Interviewer: How does a binder grip a site with so few polar side chains to pair with? This patch on an anti-sigma factor antagonist from Streptomycetaceae is largely leucine, isoleucine and valine on helices, edged by loops. The binder is a nanobody.

The target sequence is: MSPLSLTHRDTAAGPVLLVAGELDFVHAAELRRQVEGLVLHAGQCLVLDLSGVEFCDSTGITALLAARQHALAAEAEVVLAAVPAHLERILTIVGLVQVFTLRATAEDT

The starting nanobody is: QLQLVESGGGLVQAGGSMRLSCAASRNVGDMLLGWHRQAPGKQRELVAKIFLDFPVYADSVKGRFTISRDNTKNTVYLQMNSLKVEDTAVYYCAAFDLGTGDTYWGQGTQVTVSS

The two are predicted to dock like this:
């Protein structure tokens, strides 16, 4: 499995963060740090593109929830985009699929 | 390697309240915790589960039961209000480890609701 890789880009609607590799105990702190460093304005949307996530444990899910709280504190939205089937199943099992806004792709179209 | 011990069960009249506790032998903060029940002659069914601070309830108990947790005590609770005779069952505490896929069960505590 690949170590965590984070790629950030800005759009007019808000930041997009591509999350790839292992989102786990070892790497989740880096996601939290990068999200906490993002400047979000009210009405913007933080997009987490999860298409490259290979593995996610409870620490990874906690980091996703922390990202949500960061966006809510700024009166912004958060979207989980392109969630892999294995991660969506985990979110369903723990009862979090309704907590997040899920979108099929990270793209505007 | 993980032990779960339920307490708080007993006899209560219909319309009454009861609180169940489940003590875990070690930290369970990263697990999906829950309460299940099994009435005589029936299959075990989910009552409530909680991951972090996000609870989910079975329809039959929604609005009457509340699951909560205290991570400093490694304990999960089930507050049961407006109890009905149909709630009579053995109540089991469960912990599900998302990483290993293992499920741990307590031995159960009897709840009996009399009319």

Designer: Mostly by burying nonpolar surface. The binder's Leu32, Phe96 and Leu98 gather around target Ile93 and Val94, while its Phe51 and Phe54 cover a patch including target Ile61, Leu65 and Leu96. Binder Lys49 hydrogen-bonds to the backbone of target Ile93.

All the structures and binding outcomes here are computed, and none is measured. Each design is compared with the template, meaning the best design so far. Numbering runs sequentially along each chain, without an antibody scheme.

Interviewer: What does Leu98Ile in CDR3 do?

Designer: It outperforms the starting nanobody in silico and becomes the template. Leucine rests against target Val94, whereas isoleucine meets target Asp57, Ser58 and Ile90. The two are equal in size, so the gain probably comes from shape, with branching nearer the backbone suiting this spot.

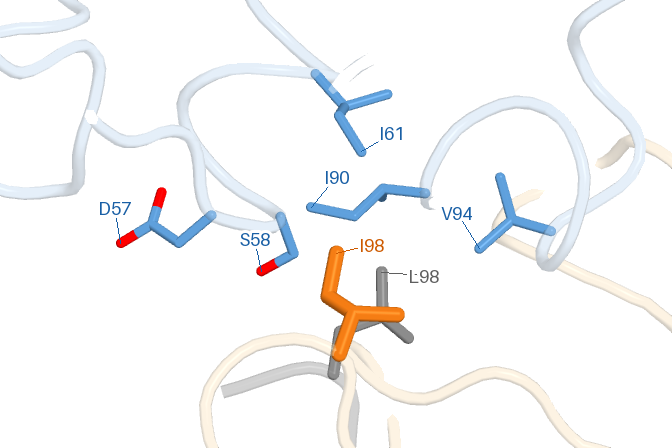
Leu98Ile, with the old side chain gray, the new one orange, and target residues including Asp57, Ser58, Ile90 and Val94 blue. Each close-up shows one of several predicted models, with close polar atoms joined by dashes; some don't hold up in repeat predictions, and the text doesn't count them.

Interviewer: And Ile98Tyr at the same position?

Designer: That underperforms by a wide margin in silico. Isoleucine fits against target Asp57, Ser58 and Ile90, but with tyrosine the binder has no reliable placement. The ring may be too bulky, though there are no contacts to confirm that. Ile98 stays.

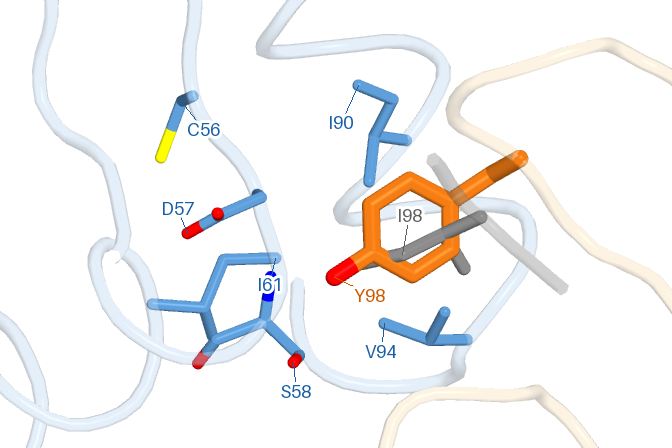
Ile98Tyr near target Asp57, Ser58, Ile61 and Ile90.

Interviewer: How does Phe54Tyr/Val56Ile/Ile98Leu fare, across CDR2 and CDR3?

Designer: In silico it underperforms the template. Tyr54 keeps phenylalanine's contacts with target Leu65, Leu96 and Val99, and Ile56 sits more fully against target Gly95 than valine does. Leu98 trades isoleucine's partners for target Val94. That reverses the earlier gain and could explain the loss, but the effects of the CDR2 changes cannot be separated out.

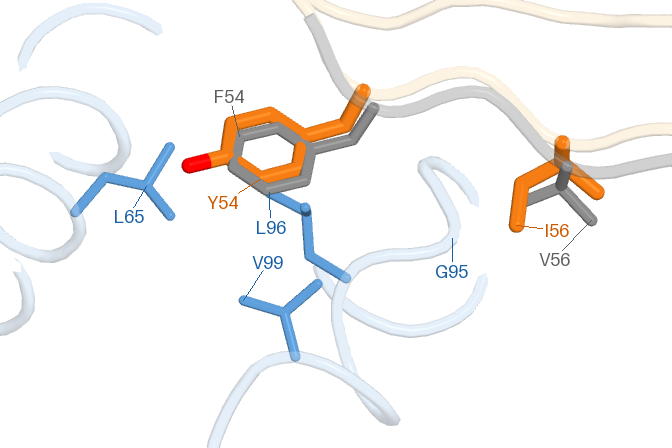
Phe54Tyr/Val56Ile with target Leu65, Gly95, Leu96 and Val99.

Interviewer: What about Val56Thr alone?

Designer: It draws level in silico, so the template keeps valine. Both side chains only graze target Gly95. Threonine has nearly valine's shape, with a hydroxyl replacing a methyl, and so marginal a contact apparently tolerates the polarity.

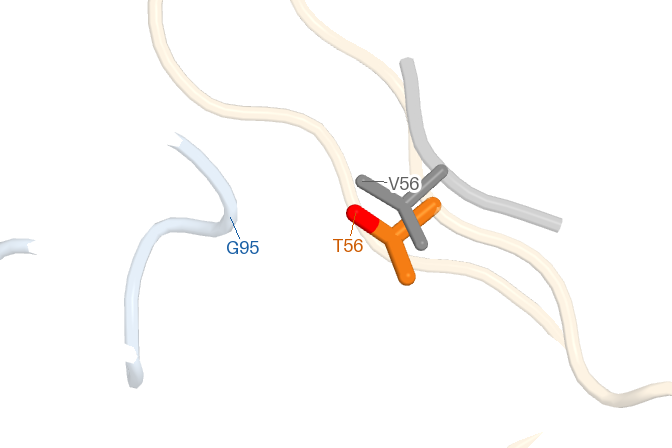
Val56Thr beside target Gly95.

Interviewer: What happens with Phe54Val in CDR2?

Designer: This design underperforms in silico. The phenyl ring spans target Leu65, Leu96 and Val99, while valine reaches only Leu96. Binder Leu52 picks up target Ile61 and Leu65, and binder Ile98 loses target Asp57. The rearrangement seems a poor substitute for a broad ring lying across aliphatic side chains.

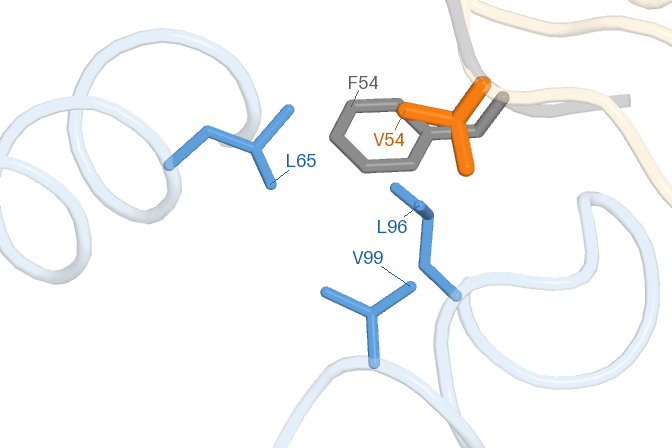
Phe54Val with target Leu65, Leu96 and Val99.

Interviewer: And Asp30Ser, over in CDR1?

Designer: The result in silico is about even, and the template stands. Aspartate and serine both just brush target Ser58, suggesting that the negative charge here matters little.

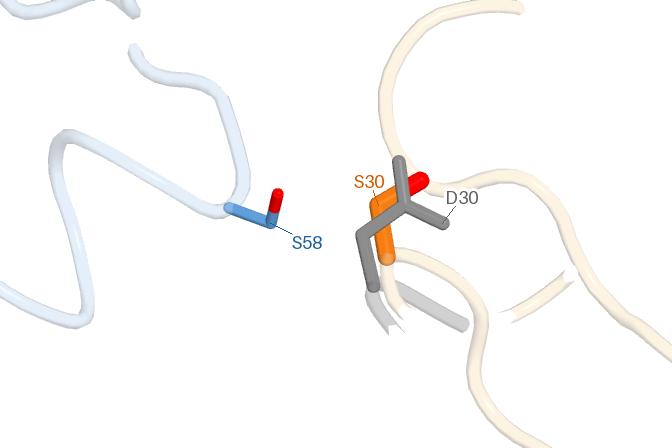
Asp30Ser beside target Ser58.

Interviewer: What comes of Asp30Glu/Leu32Ile/Val56Ala, in CDR1 and CDR2?

Designer: It underperforms severely in silico, with no dependable bound arrangement. In the template, Asp30 and Val56 only skim the target, while Leu32 lies against target Ile93 and Val94. Altered branching at position 32 is therefore a plausible cause, but this combination cannot single it out.

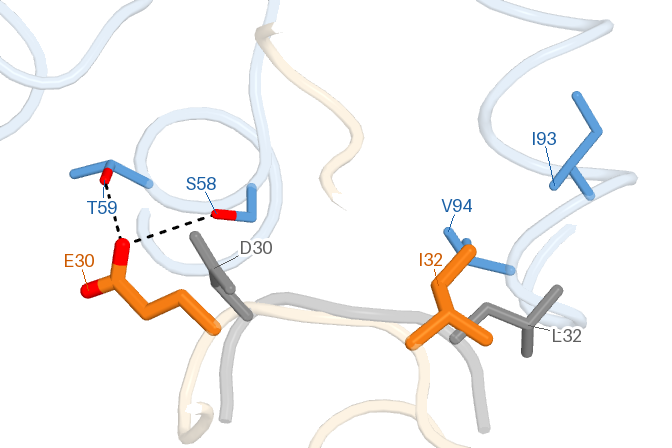
Asp30Glu/Leu32Ile near target Ser58, Thr59, Ile93 and Val94.

Interviewer: How about Leu32Val/Lys49Gly/Phe51Leu, in those same loops?

Designer: In silico, it heavily underperforms the template. Val32 keeps target Val94 but loses Ile93, and Gly49 cannot make lysine's hydrogen bond. Leu51 retains target Ser58 and Ile61 but exchanges Val94 and Leu96 for Thr62.

The whole binder shifts. Its Leu46 meets target Gly95 and makes a backbone hydrogen bond to target Gln98, while its Phe54 leaves target Leu96 and Val99 and gains Ala66. Shrinking these side chains together probably removes the support for the original orientation.

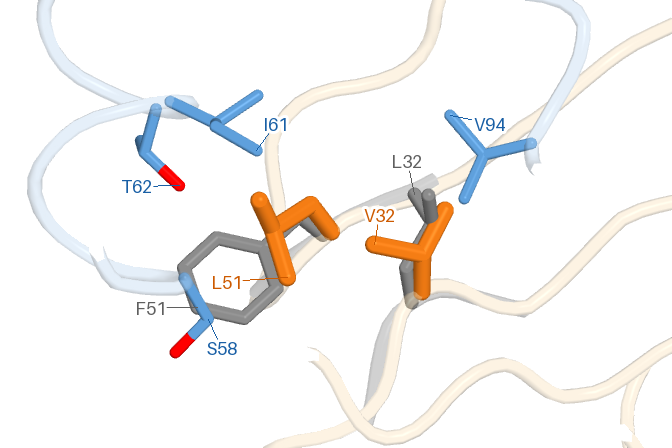
Leu32Val/Phe51Leu with target Ser58, Ile61, Thr62 and Val94, the old binder superimposed on the new pose.

Interviewer: Where does Asp30Tyr/Ile98Val/Thr100Ser land, in CDR1 and CDR3?

Designer: It outperforms in silico, and all three changes enter the template. Tyr30 makes a backbone hydrogen bond to target Ser58, which aspartate hardly reaches. Val98 keeps target Asp57 and Ile90 while releasing Ser58, and position 100 has no lasting contact with either side chain. Valine preserves isoleucine's branching in less space, which may help, but this design alone cannot assign the credit.

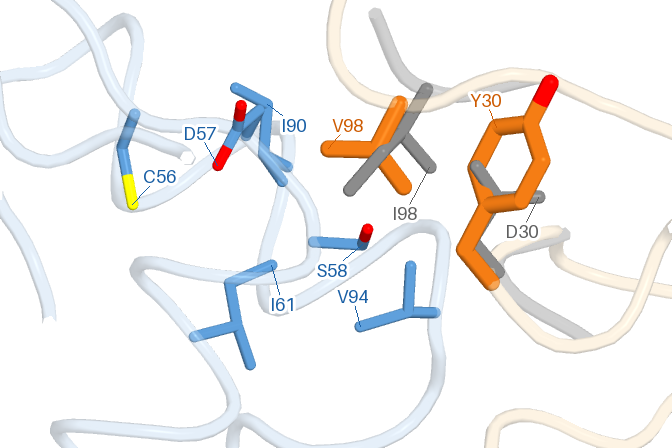
Asp30Tyr/Ile98Val with target Asp57, Ser58, Ile61 and Ile90.

Interviewer: What does Pro55Ile do in CDR2?

Designer: It roughly matches the template in silico, so proline stays. Neither residue engages the target consistently. The backbone hydrogen bond from binder Tyr30 to target Ser58 disappears at no evident cost, which suggests that it contributes little.

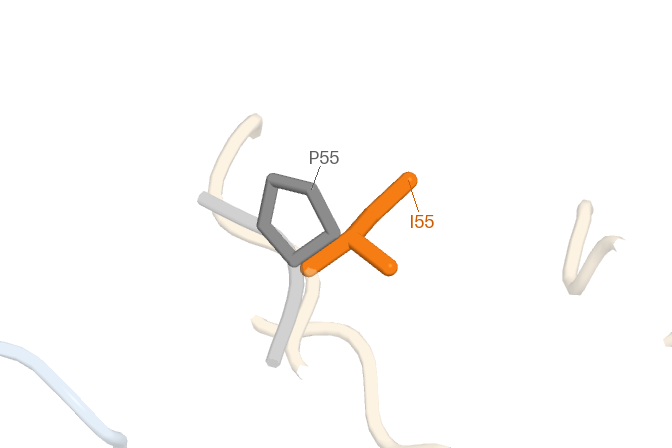
Pro55Ile, with no target residue near enough to draw.

Interviewer: And Thr103Trp in CDR3?

Designer: Tryptophan outperforms threonine in silico and is carried forward. Threonine has no stable contact, whereas the large indole reaches target Ile93, already bordered by binder Leu32 and Phe96. Binder Val98 also gains target Ile61. The likely benefit is fuller burial of nonpolar surface, both directly and through a small adjustment of the loop.

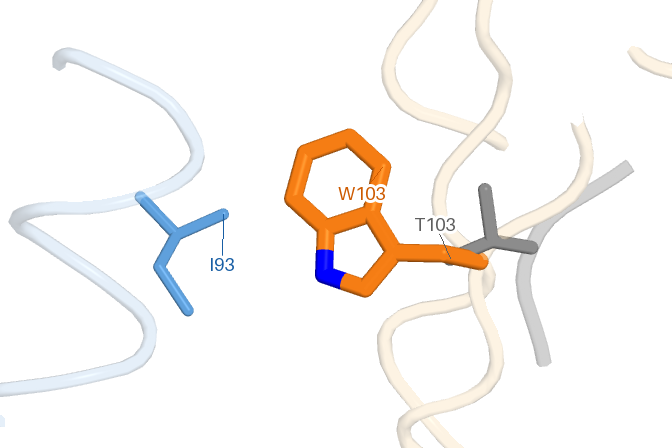
Thr103Trp beside target Ile93.

Interviewer: What about Gly99Pro in that loop?

Designer: It underperforms sharply in silico. Proline presses against target Phe55 and Asp57, which glycine only grazes, but binder Val98 loses target Ile61. Glycine allows backbone angles that proline's ring forbids, so the added contact may come at the price of a distorted CDR3.

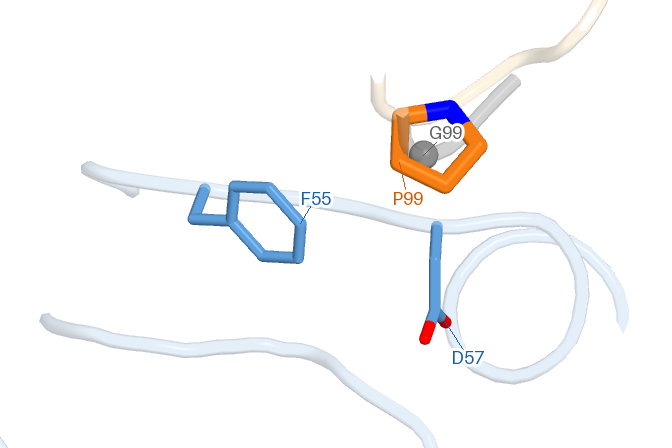
Gly99Pro with target Phe55 and Asp57.

Interviewer: How does Val98Ile do in the present template?

Designer: Here isoleucine underperforms valine in silico. Both meet target Asp57 and Ile90, but isoleucine adds target Ser58 and Val94 and loses Ile61. Touching more residues need not mean fitting better, and the extra carbon may keep the loop from settling toward that isoleucine on the target. Val98 stays.

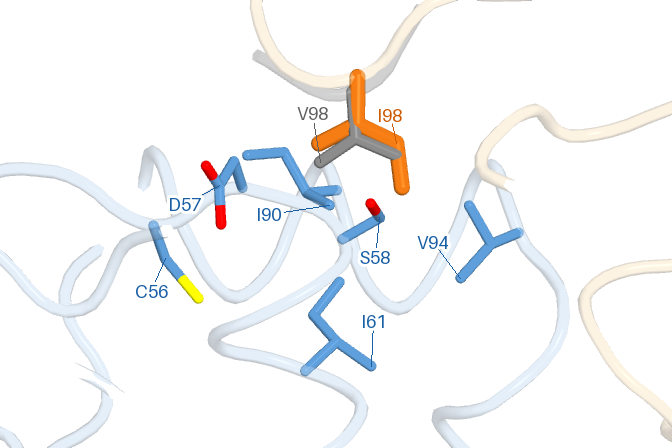
Val98Ile among target Asp57, Ser58, Ile61, Ile90 and Val94.

Interviewer: And the combination Tyr30Asp/Val98Ile/Asp102Glu?

Designer: That also underperforms in silico. Ile98 again exchanges target Ile61 for Ser58 and Val94. Tyr30 only brushes target Ser58 in this template, as does its replacement, and CDR3 position 102 has no steady partner with either acid. Val98Ile is the likeliest cause, since it loses ground on its own.

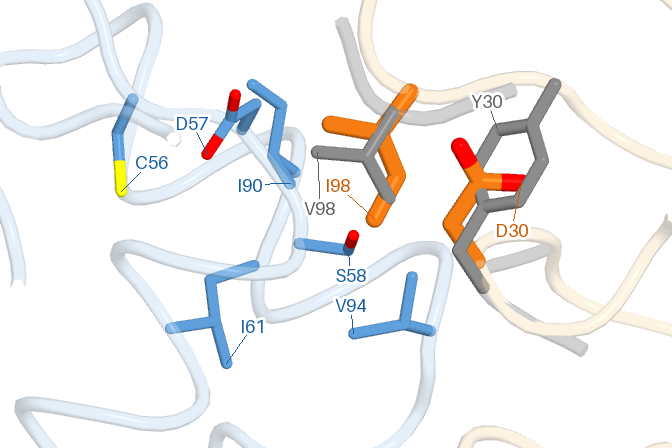
Tyr30Asp/Val98Ile with target Asp57, Ser58, Ile61, Ile90 and Val94.

Interviewer: What happens with Leu32Met/Lys49Tyr/Gly99Lys, one change in each CDR?

Designer: The design underperforms drastically in silico, and its position on the target is uncertain. It replaces the leucine against target Ile93 and Val94, the lysine bonded to the target backbone, and the glycine beside target Phe55 and Asp57. Altered packing, a lost hydrogen bond or a crowded loop could each be responsible.

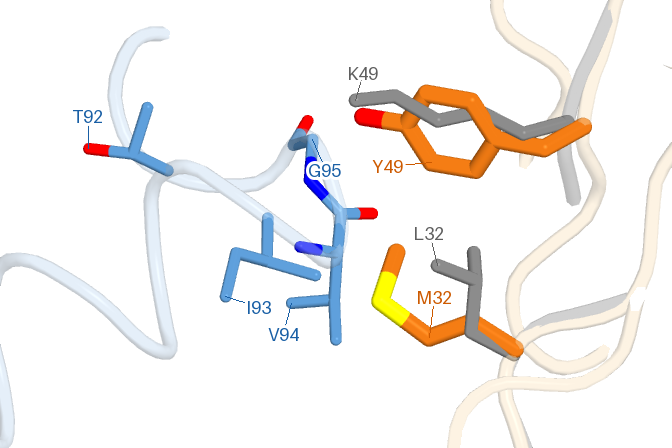
Leu32Met/Lys49Tyr near target Thr92, Ile93, Val94 and Gly95, the variant superimposed on the template's pose.

Interviewer: What does Phe51Leu do by itself in CDR2?

Designer: Leucine greatly underperforms phenylalanine in silico. The ring bridges target Ser58, Ile61, Val94 and Leu96, while leucine holds only Ile61 and Val94. Binder Leu52 gains target Thr62, and binder Val98 swaps target Ile61 for Ser58. Being hydrophobic seems insufficient here: the width of the flat ring probably lets it cover both sides of the site.

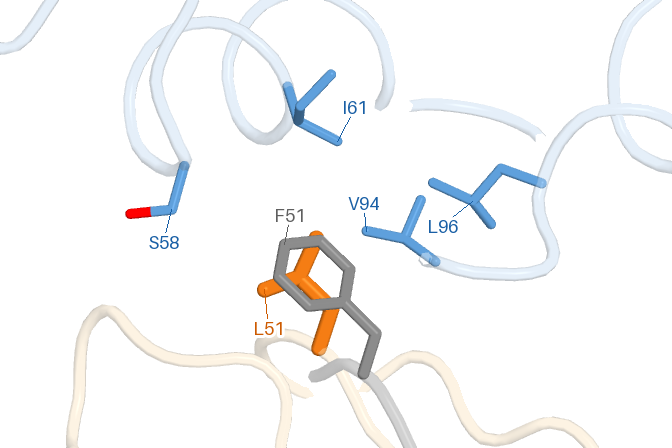
Phe51Leu among target Ser58, Ile61, Val94 and Leu96.

Interviewer: And Tyr30Asp alone, in CDR1?

Designer: The two are about equal in silico, so tyrosine remains. Asp30 makes a backbone hydrogen bond to target Ser58, which tyrosine only skims. That bond evidently needs no tyrosine. Together with the Val98Ile result, this points to valine as the likelier source of the gain from Asp30Tyr/Ile98Val/Thr100Ser.

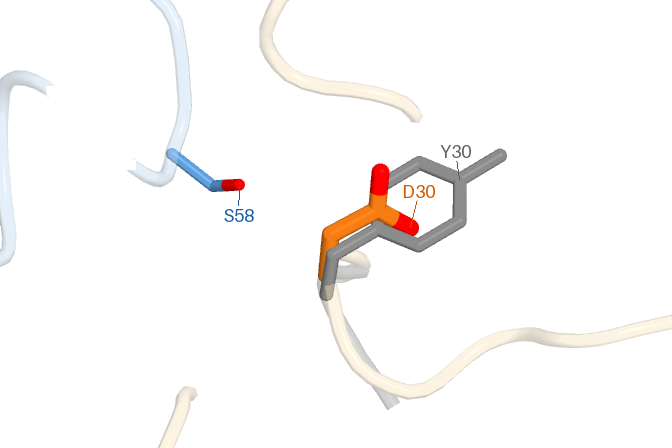
Tyr30Asp beside target Ser58.

Interviewer: Which design is best overall?

Designer: The one carrying Asp30Tyr/Leu98Val/Thr100Ser/Thr103Trp. It far outperforms the starting nanobody in silico, and its interface is predicted with confidence.

Its sequence is: QLQLVESGGGLVQAGGSMRLSCAASRNVGYMLLGWHRQAPGKQRELVAKIFLDFPVYADSVKGRFTISRDNTKNTVYLQMNSLKVEDTAVYYCAAFDVGSGDWYWGQGTQVTVSS

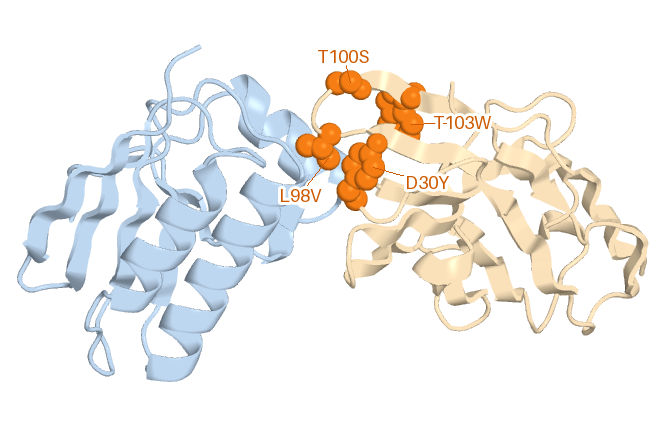
The final complex, with the target pale blue, the binder pale orange, and the side chains of Asp30Tyr/Leu98Val/Thr100Ser/Thr103Trp as orange spheres.

Interviewer: So what does this target want from a binder?

Designer: The predictions favor closely fitted nonpolar side chains. In CDR2, that means Phe51 bridging target Ile61, Val94 and Leu96, and Phe54 spanning target Leu65, Leu96 and Val99. In CDR3, they favor a small, beta-branched residue at 98, with valine ahead of isoleucine and isoleucine ahead of leucine. They also favor tryptophan at 103, joining binder Leu32 and Phe96 around target Ile93.

Binder Leu32 and the hydrogen-bonding Lys49 look worth keeping, although they change only in combinations, and Phe96 is never varied. Binder positions 30, 55 and 56 tolerate the single changes tried. The predictions disfavor smaller aliphatic residues at 51 or 54, tyrosine at 98 and proline at 99.